An arginine on one of the target's helices stood out in the binding site, pairing its charged tip with acidic binder side chains while also packing against a nonpolar one. The target was an RNA polymerase sigma factor 70 region 4 type 2 domain-containing protein from Sphingobacteriales, possibly just one domain of it, and the binder was a 71-residue minibinder. All structures and outcomes here were computed, and none came from an assay.

Target sequence: MNYKSSSDKELLGYLKEGSQEAFTEIYNRYWKQMLAIAYTFSKDKSVSQDIVQEIFAKLWARQAELNIEYLNTYLGSAVRFSVFKLIYKQKRRLEIESQNVADELSTLTEEQIDTRFIQEYINKVVEDLPENCRMVFNYSRNYGLSTTEISMELGISKKTVEGYLTKGLKIIRLNLKNAMNLFLF

Starting design: MIEEIIDQALKIQQISSQINRVKKKYKGGDPEDKEKFIKEKERLKKELVEAMAKLKELMIEEGEKEFEKEQ

The two are predicted to dock like this:
């Protein structure tokens, strides 16, 4: 049976009946995009493959009880949740090693996970900015310095500081726009 | 609507950075600074919650539009 033309809703129906072919088609539709999301943050192919594998293993094993209304939304949320757990565990470990300096942010709910996912993407884009853009953006964001204060700190003109801020923001916005499908998946 | 999502995401990051600055500024434990810290932190937390709620609303709306287009 050729499932390539079947809707996600039809595939879910066949999956509940135990169709391995429907499961394979679901996997083929979504694995690349899910892997891309996982790799964007883990930068580890093996970890990313494990995340995607675990999600599909759960889908197969629990298909009758999962009651999925929208397949793409379920899979997108599942991979984002797994990625966020990985990031959050990493951050908590670093905080413990840095000796309890600050109030731990333990109040994050599952409802806020998609918001945090987009925030972590912004953090990655900032890390990859051209060096001068990154430095100026971080002085503005992290230290709250005015363009005049940044100019004095770096020994460059205020106009140059403004240029780096504008360029950095433009790069961040373009990356967010181009990656929006990762957030809406 | 996508531009609104981007604007809101950047606003949330700005508020988060402000909260981090407040934490660093008042880390010394000066009693007079504790009251300022609590007030500023609570104000920023309220703004953060509101901004996150707005971002979630915008993302749900945009996701619904994308689903309807594919029907």
């Amino acid at each position: 049976m050729n499932y390539k033309s079947s809707s996600d809703k039809e595939l879910l129906g066949y999956l509940k009946e135990g169709s391995q072919e429907a499961f394979t088609e679901i996997y083929n539709r979504y694995w690349k995009q899910m892997l891309a999301i996982a790799y964007t943050f883990s930068k580890d192919k093996s970890v990313s493959q494990d995340i995607v594998q675990e999600i599909f293993a759960k889908l197969w094993a629990r298909q009758a009880e999962l009651n999925i209304e929208y397949l793409n939304t379920y899979l997108g949320s599942a991979v984002r949740f797994s990625v966020f757990k990985l990031i959050y565990k990493q951050k908590r470990r670093l905080e413990i090693e840095s000796q309890n300096v600050a109030d731990e942010l333990s109040t994050l709910t599952e409802e806020q996970i998609d918001t945090r996912f987009i925030q972590e993407y912004i953090n990655k884009v900032v890390e990859d900015l051209p060096e001068n853009c990154r430095m100026v953006f971080n002085y503005s964001r992290n230290y709250g310095l005015s363009t005049t204060e940044i100019s004095m700190e770096l020994g460059i003109s205020k106009k140059t500081v403004e240029g780096y801020l504008t360029k950095g923001l433009k790069i961040i916005r373009l990356n967010l726009k181009n990656a929006m499908n990762l957030f809406l998946f | 609507m996508i531009e609104e999502i981007i604007d809101q995401a950047l606003k949330i990051q700005q508020i988060s950075s402000q909260i981090n600055r407040v934490k660093k500024k008042y880390k010394g434990g000066d009693p007079e600074d504790k009251e300022k810290f609590i007030k500023e932190k609570e104000r920023l937390k309220k703004e953060l919650v509101e901004a996150m709620a707005k971002l979630k609303e915008l993302m749900i709306e945009e996701g619904e539009k994308e689903f309807e287009k594919e029907q």

That arginine was the target's Arg173, which formed salt bridges with Glu3 and Asp7 on the binder's first helix. From the same helix, Ile2, Ile5, Ile6 and Leu10 covered a patch around the target's Leu176 and Met180, while the second helix reached the target's Thr115, Phe183 and Leu184. Each variant was made from the running best and compared with it. Mutations always refer to the binder.

The first variant changed glutamine 71 to asparagine, and its predicted binding was on par with that of the starting design. Neither amide, at the binder's loose end, touched the target steadily, so shortening it probably mattered little. Elsewhere, the binder's Gln13 stopped packing on the target's Ile122. The mutation was not kept.

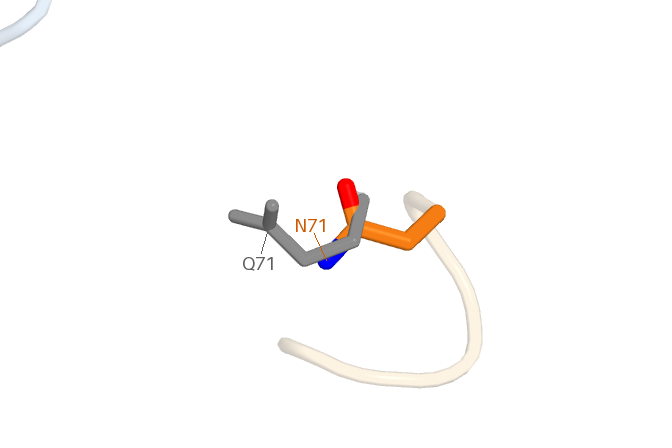
Glutamine 71 to asparagine, with the old side chain gray and the new one orange; target residues, blue in the close-ups, are too distant to appear here. Only one of the repeated predictions is pictured each time, with dashes for its possible hydrogen bonds; the text goes by what most predictions agree on, which may be fewer bonds.

Looking at phenylalanine 67 to tyrosine, the predicted binding verdict was favorable, and this became the running best. Neither ring, late in the second helix, made steady contact with the target, and the binder's Gln13 lost a backbone hydrogen bond to the target's Gln119. The contacts did not explain the gain.

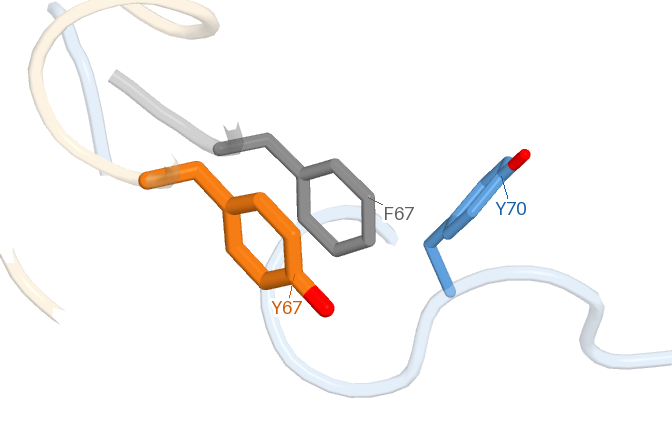
Phenylalanine 67 to tyrosine, with the target's Tyr70.

The computed read on arginine 21 to valine was probably no real difference, and it was not carried forward. From the first helix, arginine had hydrogen-bonded to the backbone of the target's Arg141 and lain against Asn142, Tyr143 and Gly144. The short valine reached only Asn142. The binder's Gln13 regained a hydrogen bond to the target's Asn123, which may have offset the loss.

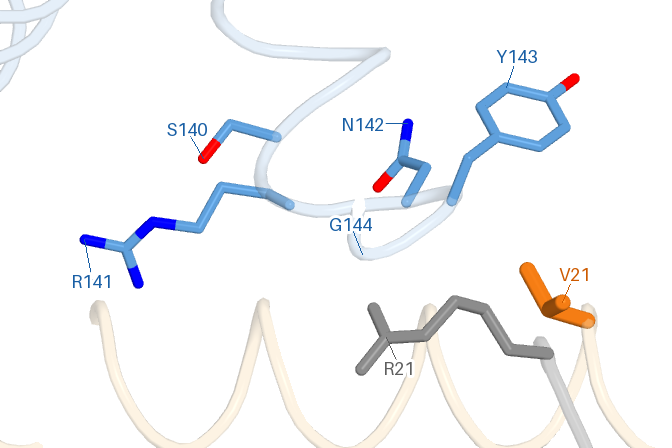
Arginine 21 to valine, with the target's Ser140 through Gly144.

For leucine 55 to valine, predicted binding was far weaker than that of the running best. Leucine had rested against the target's Thr115 from the second helix, but the variant could not be placed reliably on the target. Valine is shorter and less favorable in helices, and either property may have disturbed the fit. The leucine stayed.

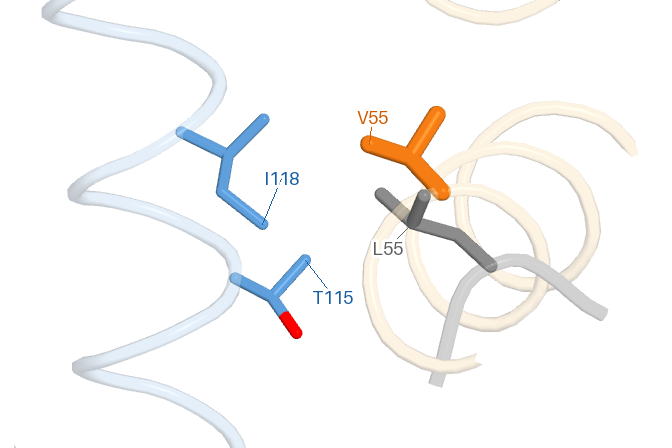
Leucine 55 to valine, with the target's Thr115 and Ile118.

Looking at isoleucine 2 to histidine, the modelled verdict was strongly unfavorable. Isoleucine had met the target's Met180 at the start of the first helix, whereas the histidine variant had no dependable binding arrangement. A polar ring was probably a poor match for this nonpolar spot, and the mutation was dropped.

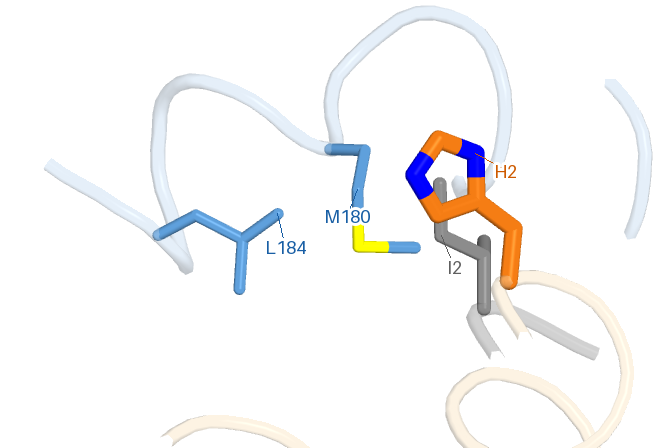
Isoleucine 2 to histidine, with the target's Met180 and Leu184.

The read on methionine 52 to leucine was a large predicted loss in affinity. Methionine had lain against the target's Gln112 and Thr115 from the second helix, and with leucine the binder's position became uncertain. Both are hydrophobic, so the slender, flexible methionine may have fitted where a branched side chain could not. Methionine was retained.

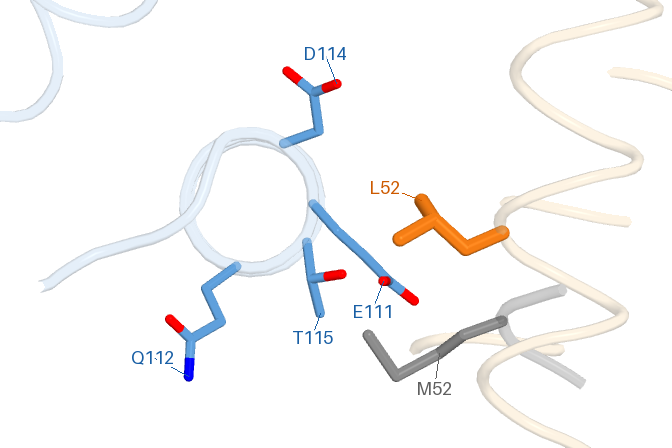
Methionine 52 to leucine, with the target's Glu111, Gln112, Asp114 and Thr115.

The next variant combined glutamine 13 to histidine with methionine 59 to arginine, and its predicted binding was stronger than that of the running best. On the first helix, Gln13 had packed on the target's Ile122. His13 also reached Gln119 and Phe137 and hydrogen-bonded to Asn123, as suits a ring that can both pack and make polar bonds. On the second helix, Met59 had touched the target's Ile118, Phe183 and Leu184. Arg59 kept the Leu184 contact, formed a salt bridge with Asp114, and made backbone hydrogen bonds with Asn72, Phe183 and Phe185, although it lay near the like-charged Arg80.

The binder also shifted, bringing its Ile5 and Ala9 onto the target's Phe183 and moving its Ile12 from Gln119 to Ile118. Neither mutation could be credited alone, and both were carried forward.

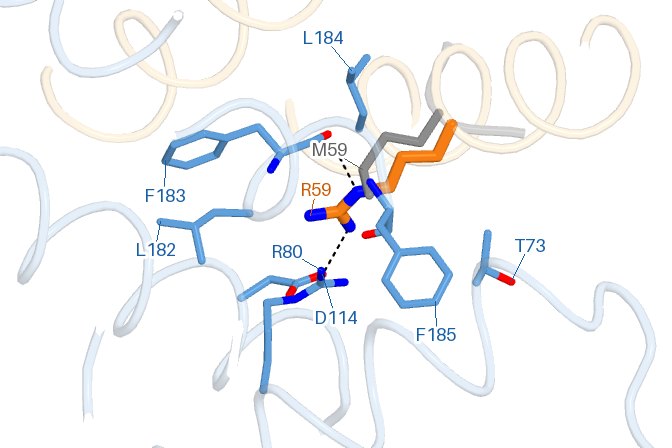
Methionine 59 to arginine, with the old binder laid onto the new pose and target residues including Arg80, Asp114 and Phe183 through Phe185.

Looking at glutamine 71 to asparagine on this new background, the predicted verdict was neutral. Glutamine grazed the target's Ser5 and asparagine grazed Lys4, and such light contacts probably contributed little. The running best was unchanged.

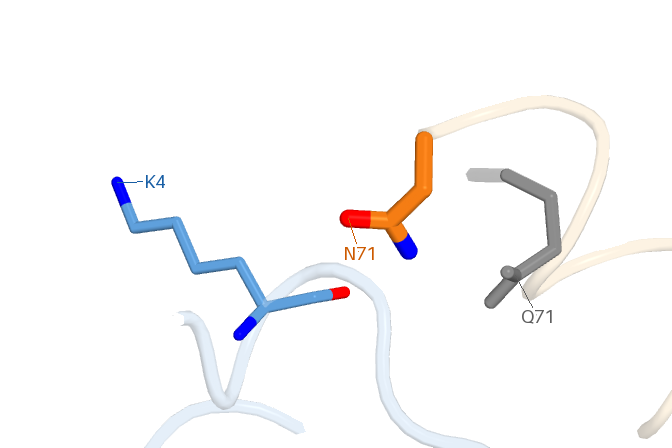
Glutamine 71 to asparagine, with the old binder laid onto the new pose and the target's Lys4.

The computed read on histidine 13 to phenylalanine together with arginine 59 to methionine was a large loss in affinity. Phe13 kept histidine's packing and added the target's Arg141, but could not hydrogen-bond to Asn123. Met59 touched only Phe183, giving up the salt bridge and backbone bonds. The binder's Ile5 and Ala9 also left the target's Phe183, and its Gln14 left Arg141. Losing the polar anchors was a plausible cause, though their shares could not be separated. Both mutations were discarded.

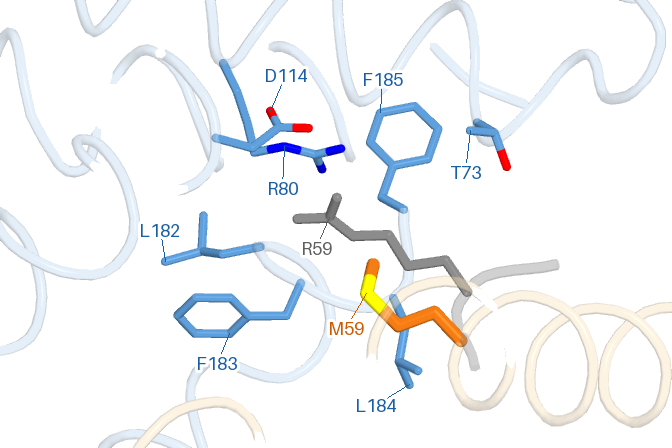
Arginine 59 to methionine, with target residues including Arg80, Asp114 and Phe183 through Phe185.

With serine 16 to tryptophan, modelled binding was on par with that of the running best. Serine had touched the target's Gln119 from the first helix, and the larger ring reached Arg116 as well. Elsewhere the binder gained contacts with the target's Gln112 and Gln119 but lost some with Ile118 and Phe183. The trade appeared to cancel out, and serine stayed.

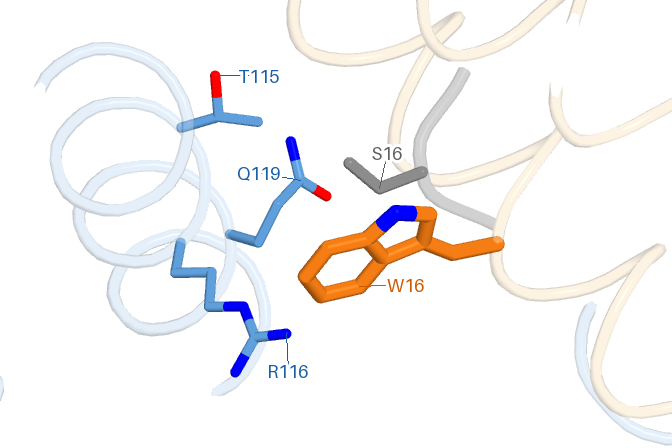
Serine 16 to tryptophan, with the target's Thr115, Arg116 and Gln119.

Looking at leucine 10 to alanine paired with glutamine 71 to asparagine, the predicted verdict was strongly unfavorable. Leu10 had nestled against the target's Leu169, Arg173 and Leu176, whereas alanine only brushed Ile122. Asn71 turned a light touch on the target's Ser5 into packing and a hydrogen bond to its backbone. Since Asn71 alone had been neutral, the lost hydrophobic bulk at position 10 was the likely cause. Neither mutation was kept.

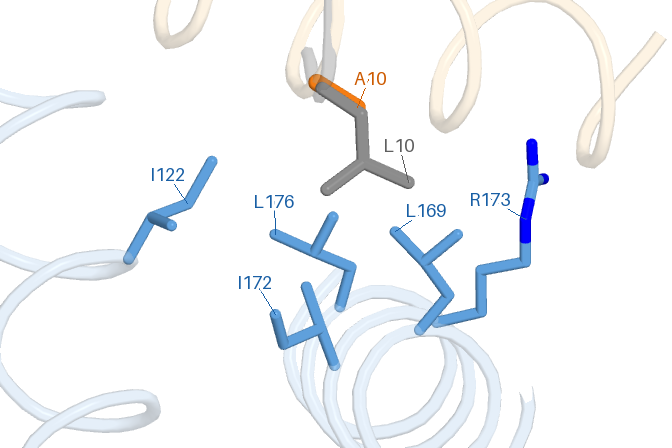
Leucine 10 to alanine, with the target's Ile122, Leu169, Ile172, Arg173 and Leu176.

The modelled read on glutamine 14 to leucine was probably no real difference. Both side chains leaned on the target's Arg141 from the first helix, suggesting that this contact did not need the amide. Glutamine remained.

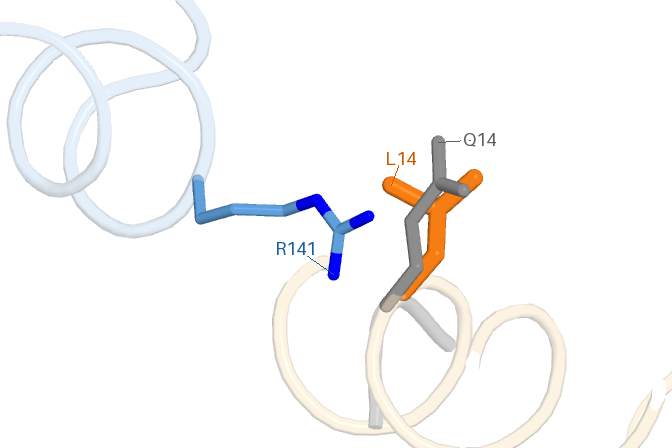
Glutamine 14 to leucine, with the target's Arg141.

For glutamate 70 to serine, predicted binding roughly matched that of the running best. Neither residue, at the end of the second helix, had a lasting target contact, so the charge was probably dispensable. The mutation was not adopted.

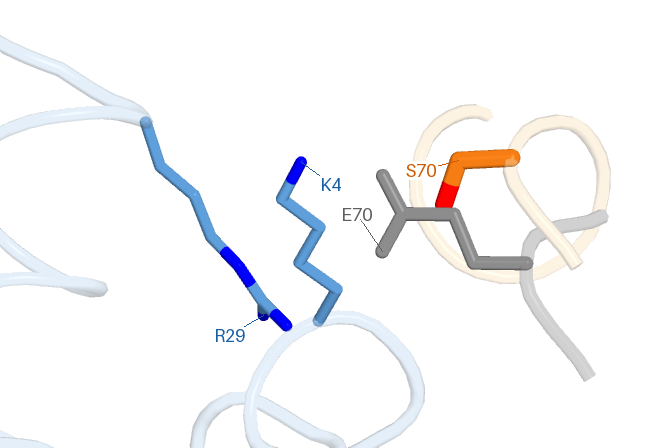
Glutamate 70 to serine, with the target's Lys4 and Arg29.

Looking at isoleucine 2 to valine plus glutamate 62 to aspartate, the computed verdict was neutral, and neither was carried forward. Val2 lost isoleucine's contact with the target's Met180 and only skimmed Lys177. On the second helix, Asp62 packed on the target's Leu184 as glutamate had. This suggested that histidine's earlier penalty at position 2 came from its polarity or shape more than from losing Met180.

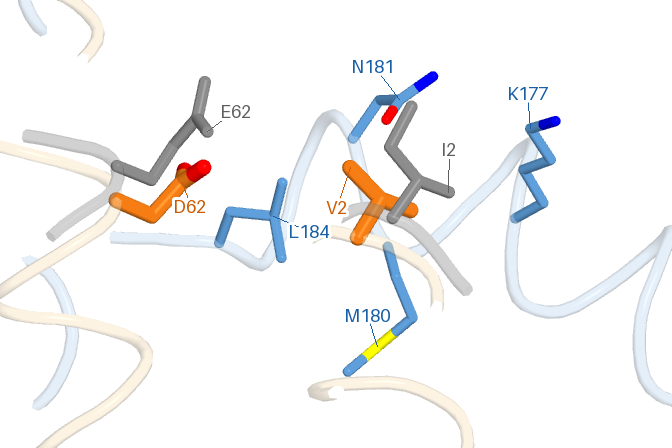
Isoleucine 2 to valine and glutamate 62 to aspartate, with the target's Lys177, Met180, Asn181 and Leu184.

The read on alanine 9 to leucine was a predicted gain in affinity, and it became the running best. From the first helix, alanine had touched only the target's Phe183, while leucine also reached Ile118 and Leu176. It probably filled spare room among these nonpolar residues, outweighing the loss of contacts from the binder's Ile5 to Phe183 and Ile12 to Thr115.

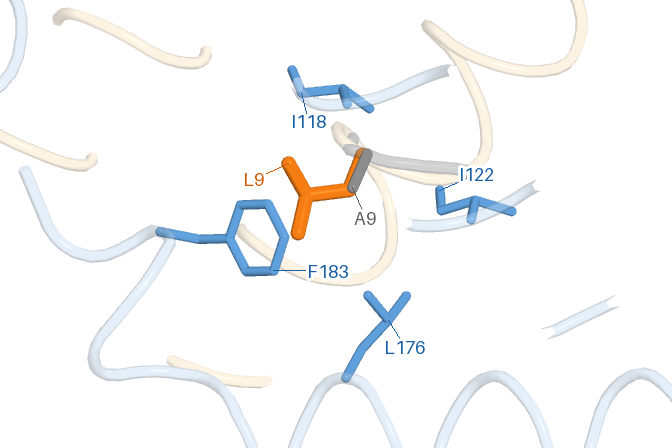
Alanine 9 to leucine, with the target's Ile118, Ile122, Leu176 and Phe183.

That variant was the best overall, carrying Leu9, His13, Arg59 and Tyr67. Its interface was modelled with confidence, and its predicted binding was far stronger than that of the starting design. In this model Tyr67 lay against the target's Ser5 through Ser7 and hydrogen-bonded to the backbone of Ser5.

Final design: MIEEIIDQLLKIHQISSQINRVKKKYKGGDPEDKEKFIKEKERLKKELVEAMAKLKELRIEEGEKEYEKEQ

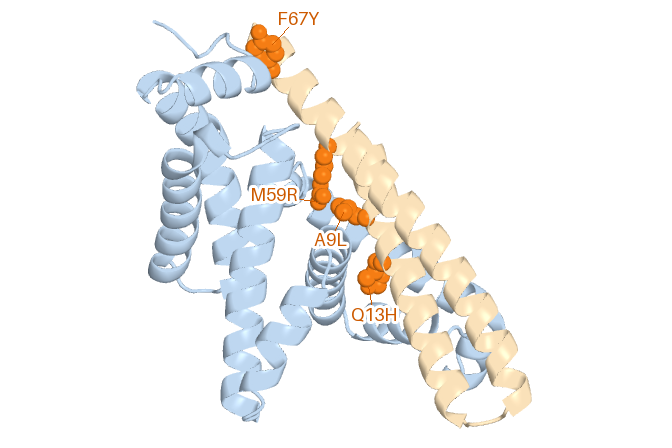
The final complex, with the target pale blue, the binder pale orange and side chains that differ from the start as orange spheres.

Against this target, the predictions favored a hydrophobic face on the binder's first helix, with leucines at positions 9 and 10 covering the target's Ile118, Leu169, Leu176 and Phe183, supported by Ile6. Polar anchors surrounded it. The binder's Glu3 and Asp7 paired with the target's Arg173, though neither they nor Ile6 were varied. His13, bonding to the target's Asn123 and Arg141, and Arg59, meeting its Asp114 and terminal backbone, were favored as a pair. The predictions also preferred Met52, Leu55, Tyr67 and an aliphatic residue at position 2, while positions 14, 16, 21, 62, 70 and 71 tolerated the changes tried. They argued against shrinking Leu10 or Leu55, branching at position 52, histidine at position 2, and making positions 13 and 59 both nonpolar.